Biochemist: The target is a DUF3299 domain-containing protein from Betaproteobacteria, possibly one domain of it: MGLPPAFGQTFGSPVPPGIGGHNGLPGTQPPLPEVKGGLSWDELAKVTPVRSGNRVVPQFDKGVLNLNGRDIRIAGFMMPLSAAAQQTHFLLTVTPQTCSFCVPAGPEGMIEVKTKAPVRMTFDPVVLSGKFAVLPNDPNGLYYRLTEAQPSK
The binder to start from is a minibinder of 90 residues: SRFRILRVIIRYFIQYFRRHRNYPRDEYLRRLRNLLRFFENIAGNLRGSRRFRRVYRYIRRLTSLKHRPSYDEFDRVVDKLEDFLDDDDQ

Co-folded model of the target and the binder:
């Protein structure tokens, strides 16, 4: 059941998030659809760069770490890694590529996706299900991966 | 190819830096910090090449608390990122 005043309006205030997240960052990012029982980008943003000797490493919240290896659902925008119309390997981001005034996401706002079957490229938000992984030392600097991923409704 | 996904991410950031050349410097710093977090994770795991480490050190210096980048320093960030992308270490 949607709330009447802001439900059908394009200028509704977003949910206030932290900087670099979606939902709750005032006025800079389009909202993603809510996914009942799904994982939110606000939860994935609970990660802090910390010094460990002469290195800076990500320190993930315990709640995020507990999701490692579990099946999850999440909404986001596709960022293709190739020009193909069908994608099996792409990034899912909190920030749409088509939003010229959005702040580009850091690794807390991206998930590397490897799909079960090819997924058609779209600029619309997608909801994906798959097996979630936290990546403490990814060679491309990513924090998260979703494998065996497929579209979910 | 080494850094294949990072290269796609860097191209995305370059488009934002170029699109918003005269925006407030704090906004530029926020974008640099988002990009820096990718580099820090790689550098922390000792995976960077010499060219990677040169770009990383430059970005890290600019995001320090001691100064705010000038617009010339912004342009140099983009140049260094493009040099990294043009380098044939794929």
């Amino acid at each position: 059941m949607g709330l009447p005043p802001a439900f059908g309006q394009t200028f509704g205030s977003p949910v206030p998030p932290g900087i670099g997240g979606h939902n709750g960052l005032p006025g800079t990012q389009p909202p993603l659809p809510e996914v009942k029982g799904g994982l939110s980008w606000d939860e994935l943003a609970k990660v802090t760069p910390v010094r460990s000797g002469n290195r800076v490493v990500p320190q993930f919240d315990k709640g995020v770490l507990n999701l490692n290896g579990r099946d999850i659902r999440i909404a986001g925008f596709m960022m293709p890694l190739s020009a193909a119309a069908q994608q099996t390997h792409f990034l899912l981001t909190v920030t749409p590529q088509t939003c010229s005034f959005c702040v580009p996401a850091g690794p807390e706002g991206m998930i590397e996706v490897k799909t079960k079957a090819p997924v058609r490229m779209t600029f619309d938000p997608v909801v994906l299900s798959g097996k979630f992984a936290v990546l403490p030392n990814d060679p491309n600097g990513l924090y998260y991966r979703l494998t065996e991923a497929q579209p979910s409704k | 190819s080494r850094f294949r996904i990072l290269r796609v991410i860097i191209r995305y950031f370059i488009q934002y830096f170029r699109r918003h050349r005269n925006y407030p410097r704090d906004e530029y710093l926020r974008r640099l910090r988002n990009l820096l977090r990718f580099f820090e994770n790689i550098a922390g795991n000792l995976r960077g090449s010499r060219r990677f480490r040169r770009v990383y050190r430059y970005i890290r210096r600019l995001t320090s608390l001691k100064h705010r980048p000038s617009y010339d320093e912004f342009d140099r960030v983009v140049d260094k990122l493009e040099d990294f992308l043009d380098d044939d270490d794929q």
Every verdict on binding here comes from a computed estimate of the interface, and the structures are models too; nothing has been measured. The first mutant has threonine in place of Ile5, in the binder's first helix. What happens?

Structural biologist: Predicted affinity hardly changes, so the parent sequence stays as it is. Ile5 packs on the target's Leu81, Leu91, Glu112, Asn140 and Leu142, and its backbone hydrogen-bonds to Asn140. Thr5 keeps that backbone bond and the contacts with Leu81, Leu91 and Asn140, but loses Glu112 and Leu142. Nearby, the binder's Arg4 gives up a hydrogen bond to the target's His89. Probably the smaller side chain still covers enough of the greasy patch.

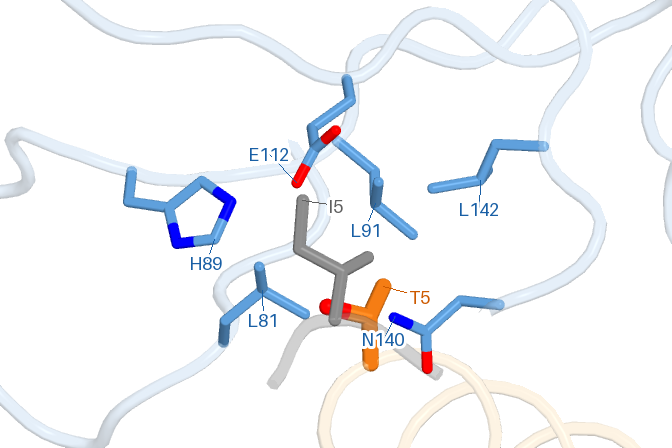
Threonine in place of Ile5, with the old side chain in gray, the new one in orange and target residues, including Leu81, Leu91 and Asn140, in blue. These views use one predicted model apiece and draw its polar contacts as dashes; a bond that most other predictions lack is treated as absent in the text.

Biochemist: Next, a double mutant in helix 2: lysine in place of Glu40 and phenylalanine in place of Ile42.

Structural biologist: Predicted affinity falls, and the swaps are dropped. Glu40 packs on the target's Val56, and Lys40 does the same. Ile42 touches Pro139, Asn140 and Gly141; Phe42 keeps the first two and loses Gly141. Two hydrogen bonds to the target also go: one from the backbone of the binder's Arg4 to Asn140, and one from its Asn41 to the backbone of Leu142. Those losses may explain the fall, but the pair can't be split into separate effects.

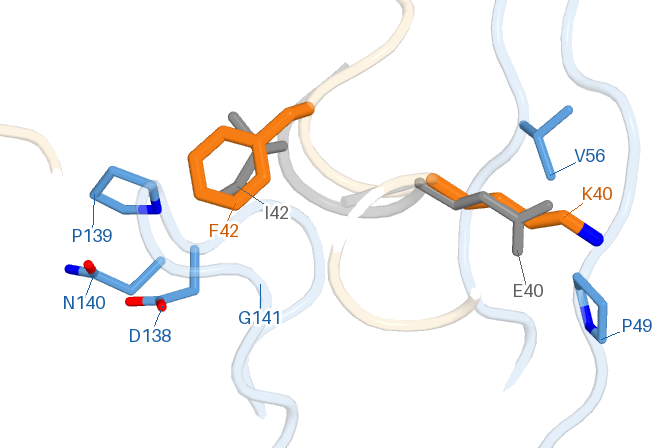
Lysine in place of Glu40 and phenylalanine in place of Ile42, drawn with the target's Val56, Pro139, Asn140 and Gly141.

Biochemist: Staying in helix 2, what about aspartate in place of Asn34 together with methionine in place of Phe38?

Structural biologist: Predicted affinity falls sharply, so neither swap is kept. In the parent sequence, Asn34 hydrogen-bonds to the backbone of the target's Pro104 and packs on Ala105 and Gly106. Asp34 loses that bond and sits close to the target's Glu108, which is also negative. Phe38 packs on Gly106, Pro107, Met110 and Gly141, while Met38 keeps only Pro107 and Gly141. The whole binder shifts as well. Repulsion between the two acids is a likely contributor, though the shares of the two swaps remain unknown.

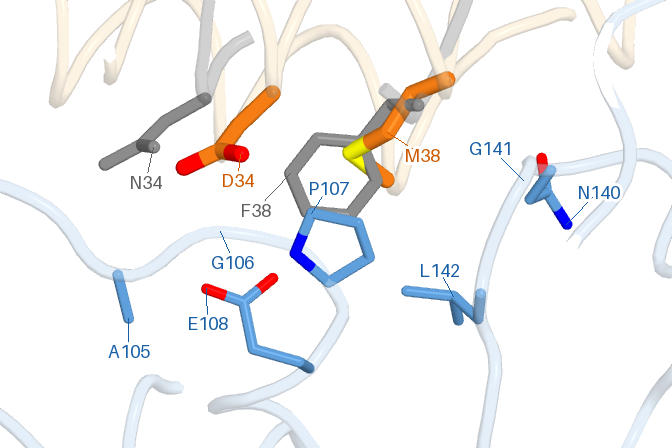
Aspartate in place of Asn34 and methionine in place of Phe38, near the target's Gly106, Pro107, Glu108 and Gly141.

Biochemist: Now valine in place of Arg30, also in helix 2.

Structural biologist: No real change in predicted affinity, and the parent sequence carries on. Arg30 only grazes the target's Val103, whereas Val30 packs against it properly. The binder's His20 also gains a contact with Ser100, but its Asn41 loses the hydrogen bond to the backbone of Leu142. Perhaps the gain in greasy contact and the lost bond roughly cancel.

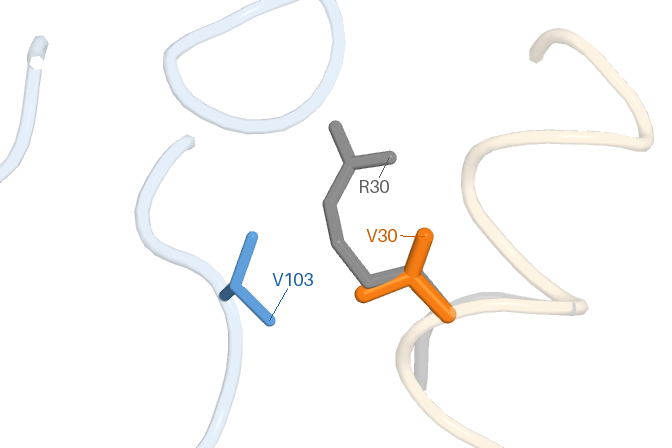
Valine in place of Arg30, with the old binder laid onto the new pose and the target's Val103 drawn.

Biochemist: Consider phenylalanine in place of Glu40 with leucine in place of Asn45, near the end of helix 2.

Structural biologist: This mutant drops a long way in predicted affinity and goes no further. Phe40 still packs on the target's Val56, as Glu40 does. Asn45 touches the target's Asn137; Leu45 leaves it for Pro139. The binder moves, and the hydrogen bonds from Arg4's backbone to Asn140 and from Asn41 to the backbone of Leu142 disappear. Leucine can't hydrogen-bond through its side chain, which may suit a polar neighbour like Asn137 poorly, but Phe40 could be equally to blame.

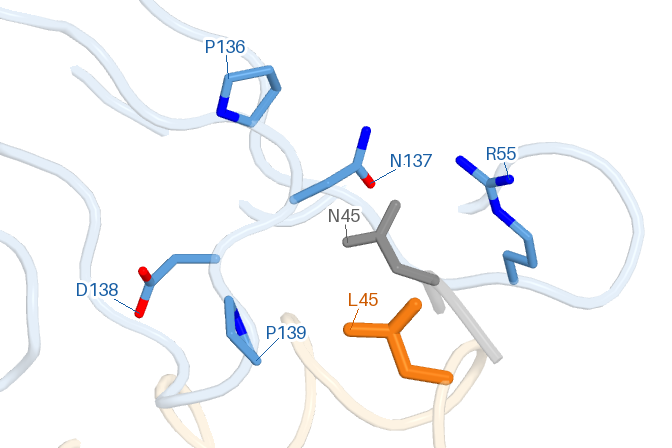
Leucine in place of Asn45, drawn with the target's Arg55, Asn137 and Pro139.

Biochemist: Back to position 5: tyrosine in place of Ile5?

Structural biologist: Predicted affinity falls heavily, and Ile5 stays. On paper Tyr5 looks richer: it keeps all of isoleucine's packing partners on the target, adds His89, and hydrogen-bonds to His89 and Glu112. Yet the binder shifts, and the backbone hydrogen bonds that residues 4, 5 and 6 make to the target's Asn140 are all lost. The larger ring is probably too bulky to fit without disturbing that edge.

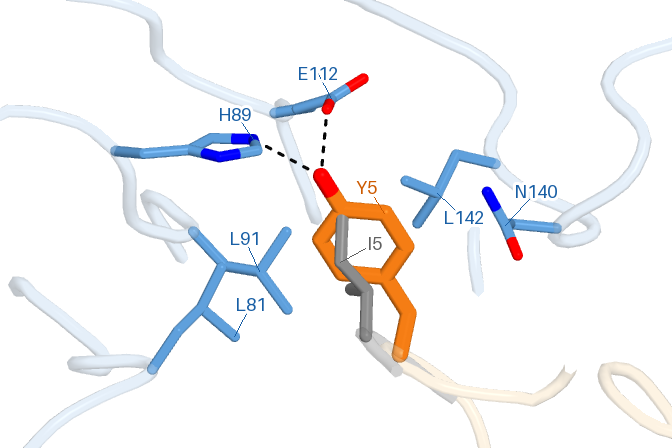
Tyrosine in place of Ile5, drawn with the target's Leu81, His89, Glu112 and Asn140.

Biochemist: What does glutamate do in place of Arg37, in helix 2?

Structural biologist: It lowers predicted affinity, so the parent sequence keeps its arginine. Arg37 forms a salt bridge with the target's Glu108 and packs on Pro49 and Pro107. Glu37 retains only Pro107 and puts a second negative charge beside Glu108. Swapping attraction for repulsion is the likely reason, although the backbone bond from Arg4 to Asn140 goes too.

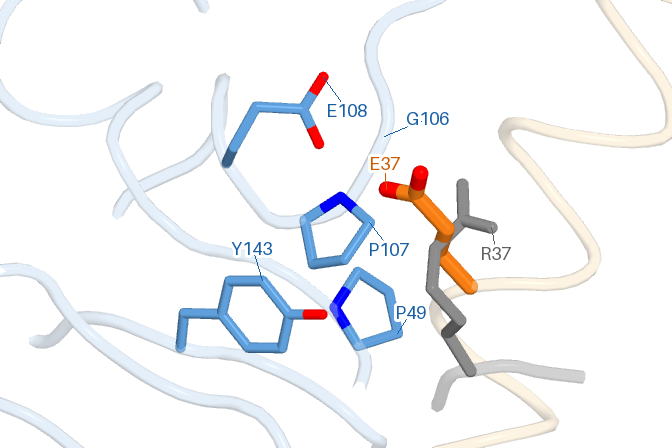
Glutamate in place of Arg37, drawn with the target's Pro49, Pro107 and Glu108.

Biochemist: And a neutral side chain there, methionine in place of Arg37, paired with leucine in place of Phe13 in helix 1?

Structural biologist: Predicted affinity falls far below the parent sequence, which stands. Met37 packs on the target's Pro49 but loses Pro107 and the salt bridge with Glu108. Leu13 holds the same contact with Pro104 that Phe13 has. Asn41's hydrogen bond to the backbone of Leu142 is lost as well. An uncharged side chain can't replace the salt bridge, which probably matters here, but a part played by Leu13 can't be ruled out.

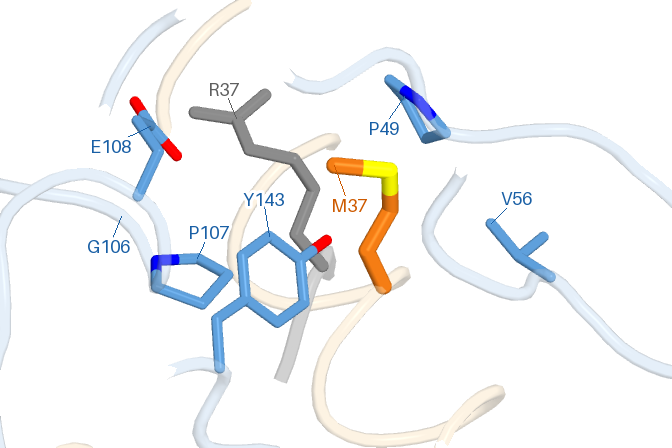
Methionine in place of Arg37, drawn with the target's Pro49, Pro107 and Glu108.

Biochemist: Then alanine in place of Arg31, again in helix 2.

Structural biologist: Predicted affinity rises, and this mutant becomes the new parent sequence. Arg31 packs on the target's Val103 and Pro104; Ala31 scarcely reaches either. So the gain doesn't come from added contacts. One inference is that a long, charged side chain gets little from two nonpolar neighbours, and a small one avoids the cost of placing it there.

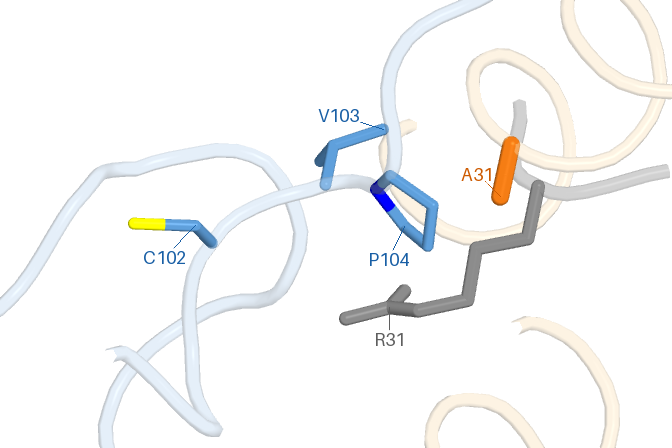
Alanine in place of Arg31, drawn with the target's Cys102, Val103 and Pro104.

Biochemist: With Ala31 in place, try leucine in place of Arg11 in helix 1.

Structural biologist: Predicted affinity stays level, and Arg11 remains. Neither side chain has a steady contact with the target, which fits the flat result. The binder's Tyr12 picks up a hydrogen bond to the backbone of the target's Pro96, without visible benefit.

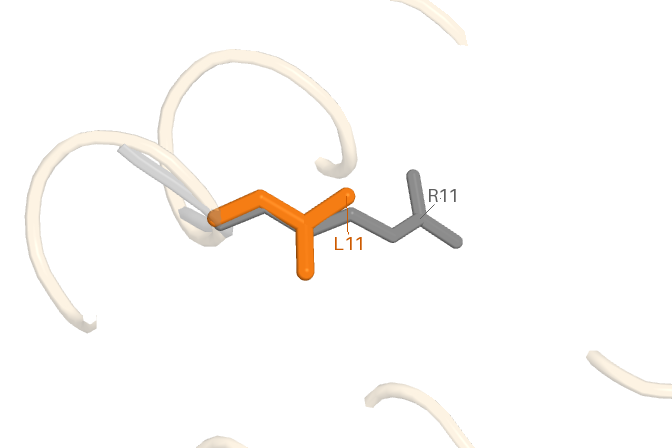
Leucine in place of Arg11, with no target residue close enough to be drawn.

Biochemist: How about tryptophan in place of Phe3, in the leading loop, plus alanine in place of Val8 in helix 1?

Structural biologist: The two swaps together leave predicted affinity about where it was, so they aren't adopted. Phe3 only brushes the target's Pro139 and Asn140, and Trp3 makes no steady contact. Val8 packs on Leu81, which Ala8 just grazes. The binder shifts: Ile5 loses Leu91 and Glu112, while Tyr12 gains a hydrogen bond to Thr95 and packing on Met110. These gains and losses may offset one another.

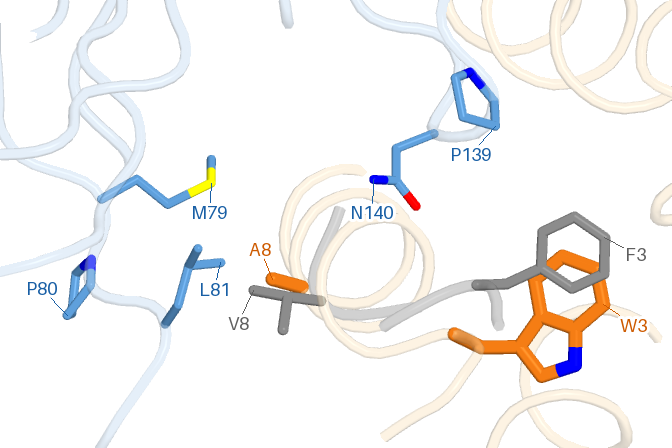
Tryptophan in place of Phe3 and alanine in place of Val8, drawn with the target's Met79, Leu81, Pro139 and Asn140.

Biochemist: Now lysine in place of Arg4 and tyrosine in place of Asn45, one at each end of the contact region.

Structural biologist: Predicted affinity rises, and both swaps go into the parent sequence. Asn45 hydrogen-bonds to the target's Arg55 and Asn137. Tyr45 gives up Arg55 but bonds to Asn137's side chain and backbone, and packs on Asn137, Asp138 and Pro139. Lys4 loses Arg4's backbone bond to Asn140, while Arg2's backbone gains one. A ring that also carries a hydroxyl plausibly suits this mix of polar groups and proline, but Lys4 may share the credit.

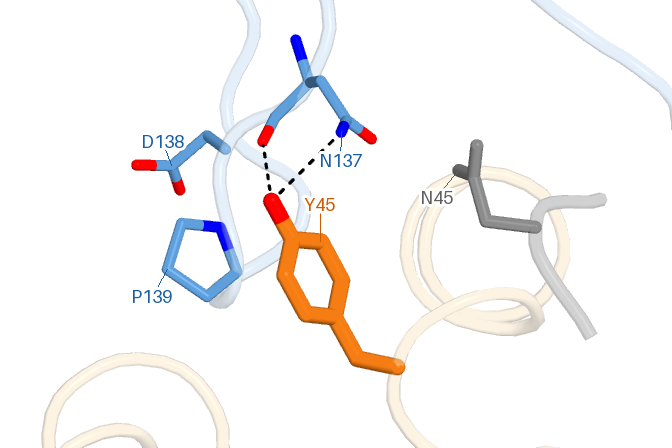
Tyrosine in place of Asn45, with the old binder laid onto the new pose and the target's Asn137, Asp138 and Pro139 drawn.

Biochemist: In helix 1, tyrosine in place of Phe13 and phenylalanine in place of Tyr16: a hydroxyl added at one position and removed at the other.

Structural biologist: That makes next to no difference to predicted affinity, and the parent sequence is unchanged. Tyr13 still packs on the target's Pro104 and adds a hydrogen bond to the backbone of Ala105. Phe16 keeps Tyr16's packing on Cys102, Val103 and Pro104. Both positions stay aromatic, which may be why so little changes.

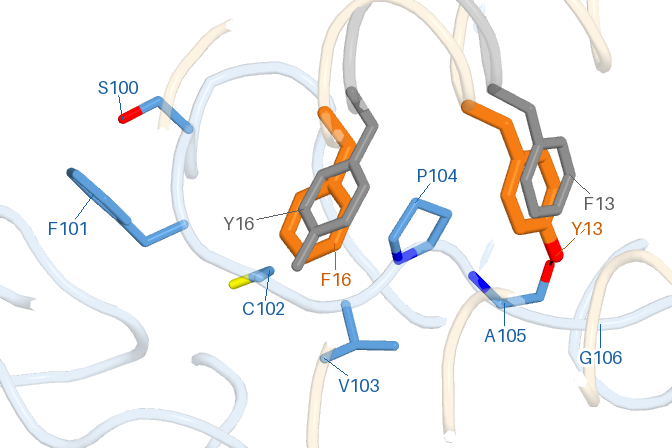
Tyrosine in place of Phe13 and phenylalanine in place of Tyr16, drawn with the target's Cys102, Val103, Pro104 and Ala105.

Biochemist: Next, methionine in place of Ile5 with valine in place of Glu40.

Structural biologist: Predicted affinity is essentially the same, so neither is carried forward. Met5 loses the target's Leu91 but keeps its other partners and the backbone bond to Asn140. Val40 packs on Val56 just as Glu40 does. With most contacts preserved, a flat result is reasonable.

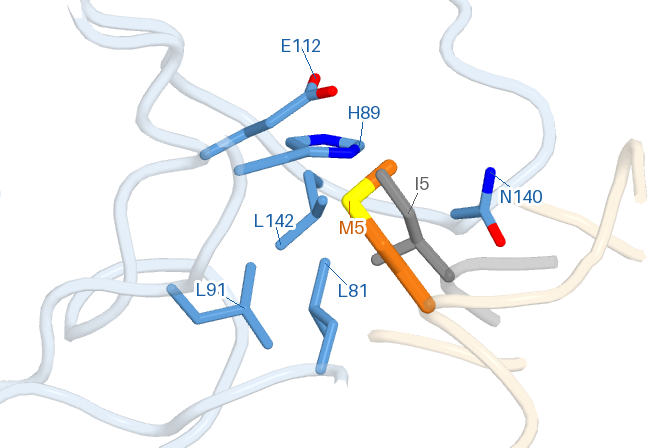
Methionine in place of Ile5, drawn with the target's Leu81, Leu91, Glu112 and Asn140.

Biochemist: And threonine in place of Ile5 once more, now in the current parent sequence?

Structural biologist: Again predicted affinity barely moves, and Ile5 stays. Thr5 still packs on the target's Leu81, Leu91 and Asn140, and loses Glu112 and Leu142. This time the backbone hydrogen bond to Asn140 goes too. The contacts don't show what makes up for these losses.

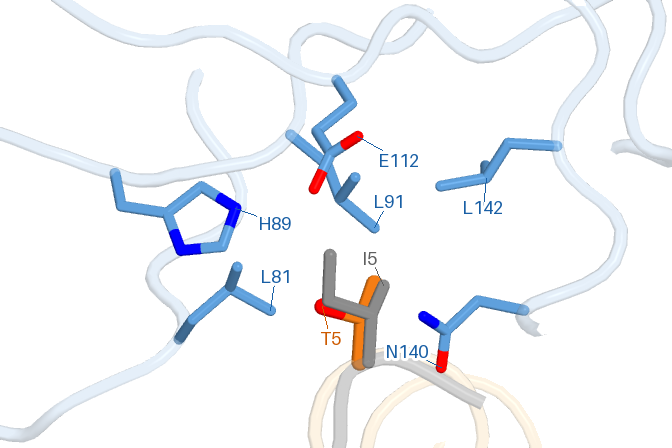
Threonine in place of Ile5 in the later parent sequence, drawn with the target's Leu81, Leu91, Asn140 and Leu142.

Biochemist: Which design is the overall best, then?

Structural biologist: The one carrying Lys4, Ala31 and Tyr45, whose predicted affinity is far above that of the starting binder: SRFKILRVIIRYFIQYFRRHRNYPRDEYLRALRNLLRFFENIAGYLRGSRRFRRVYRYIRRLTSLKHRPSYDEFDRVVDKLEDFLDDDDQ

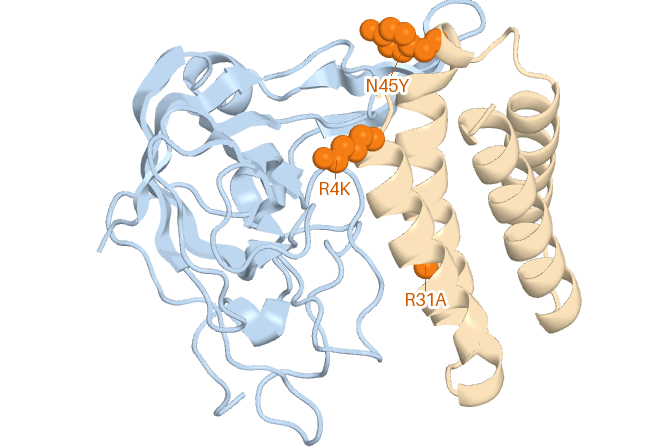
The whole final complex, with the target in pale blue, the binder in pale orange and the side chains that differ from the start as orange spheres.

Biochemist: So what does this target want from a binder?

Structural biologist: The predictions favor a few things. At position 37, keep a positive charge facing the target's Glu108: glutamate there lowers predicted affinity, and methionine does so within a pair. Avoid adding acids nearby; Asp34 also sits in a losing pair. Asn34 and Phe38 are best left alone, since changing them together costs a lot, though which matters more is unknown.

At position 5, use a modest side chain against Leu81 and its neighbours. Isoleucine and threonine score alike, methionine does too alongside Val40, and tyrosine is clearly worse despite its extra contacts. Positions 13 and 16 accept either phenylalanine or tyrosine against the stretch around Pro104.

At position 31, small beats long and charged. At position 45, tyrosine suits Asn137 and Pro139, with the caveat that it arrives with Lys4; leucine appears only in a losing pair. Position 40 is less clear: lysine and phenylalanine belong to losing pairs and valine to a neutral one, yet all touch Val56.

The broader lesson is that counting contacts isn't enough. Tyr5 gains them and loses ground, while Ala31 sheds them and improves.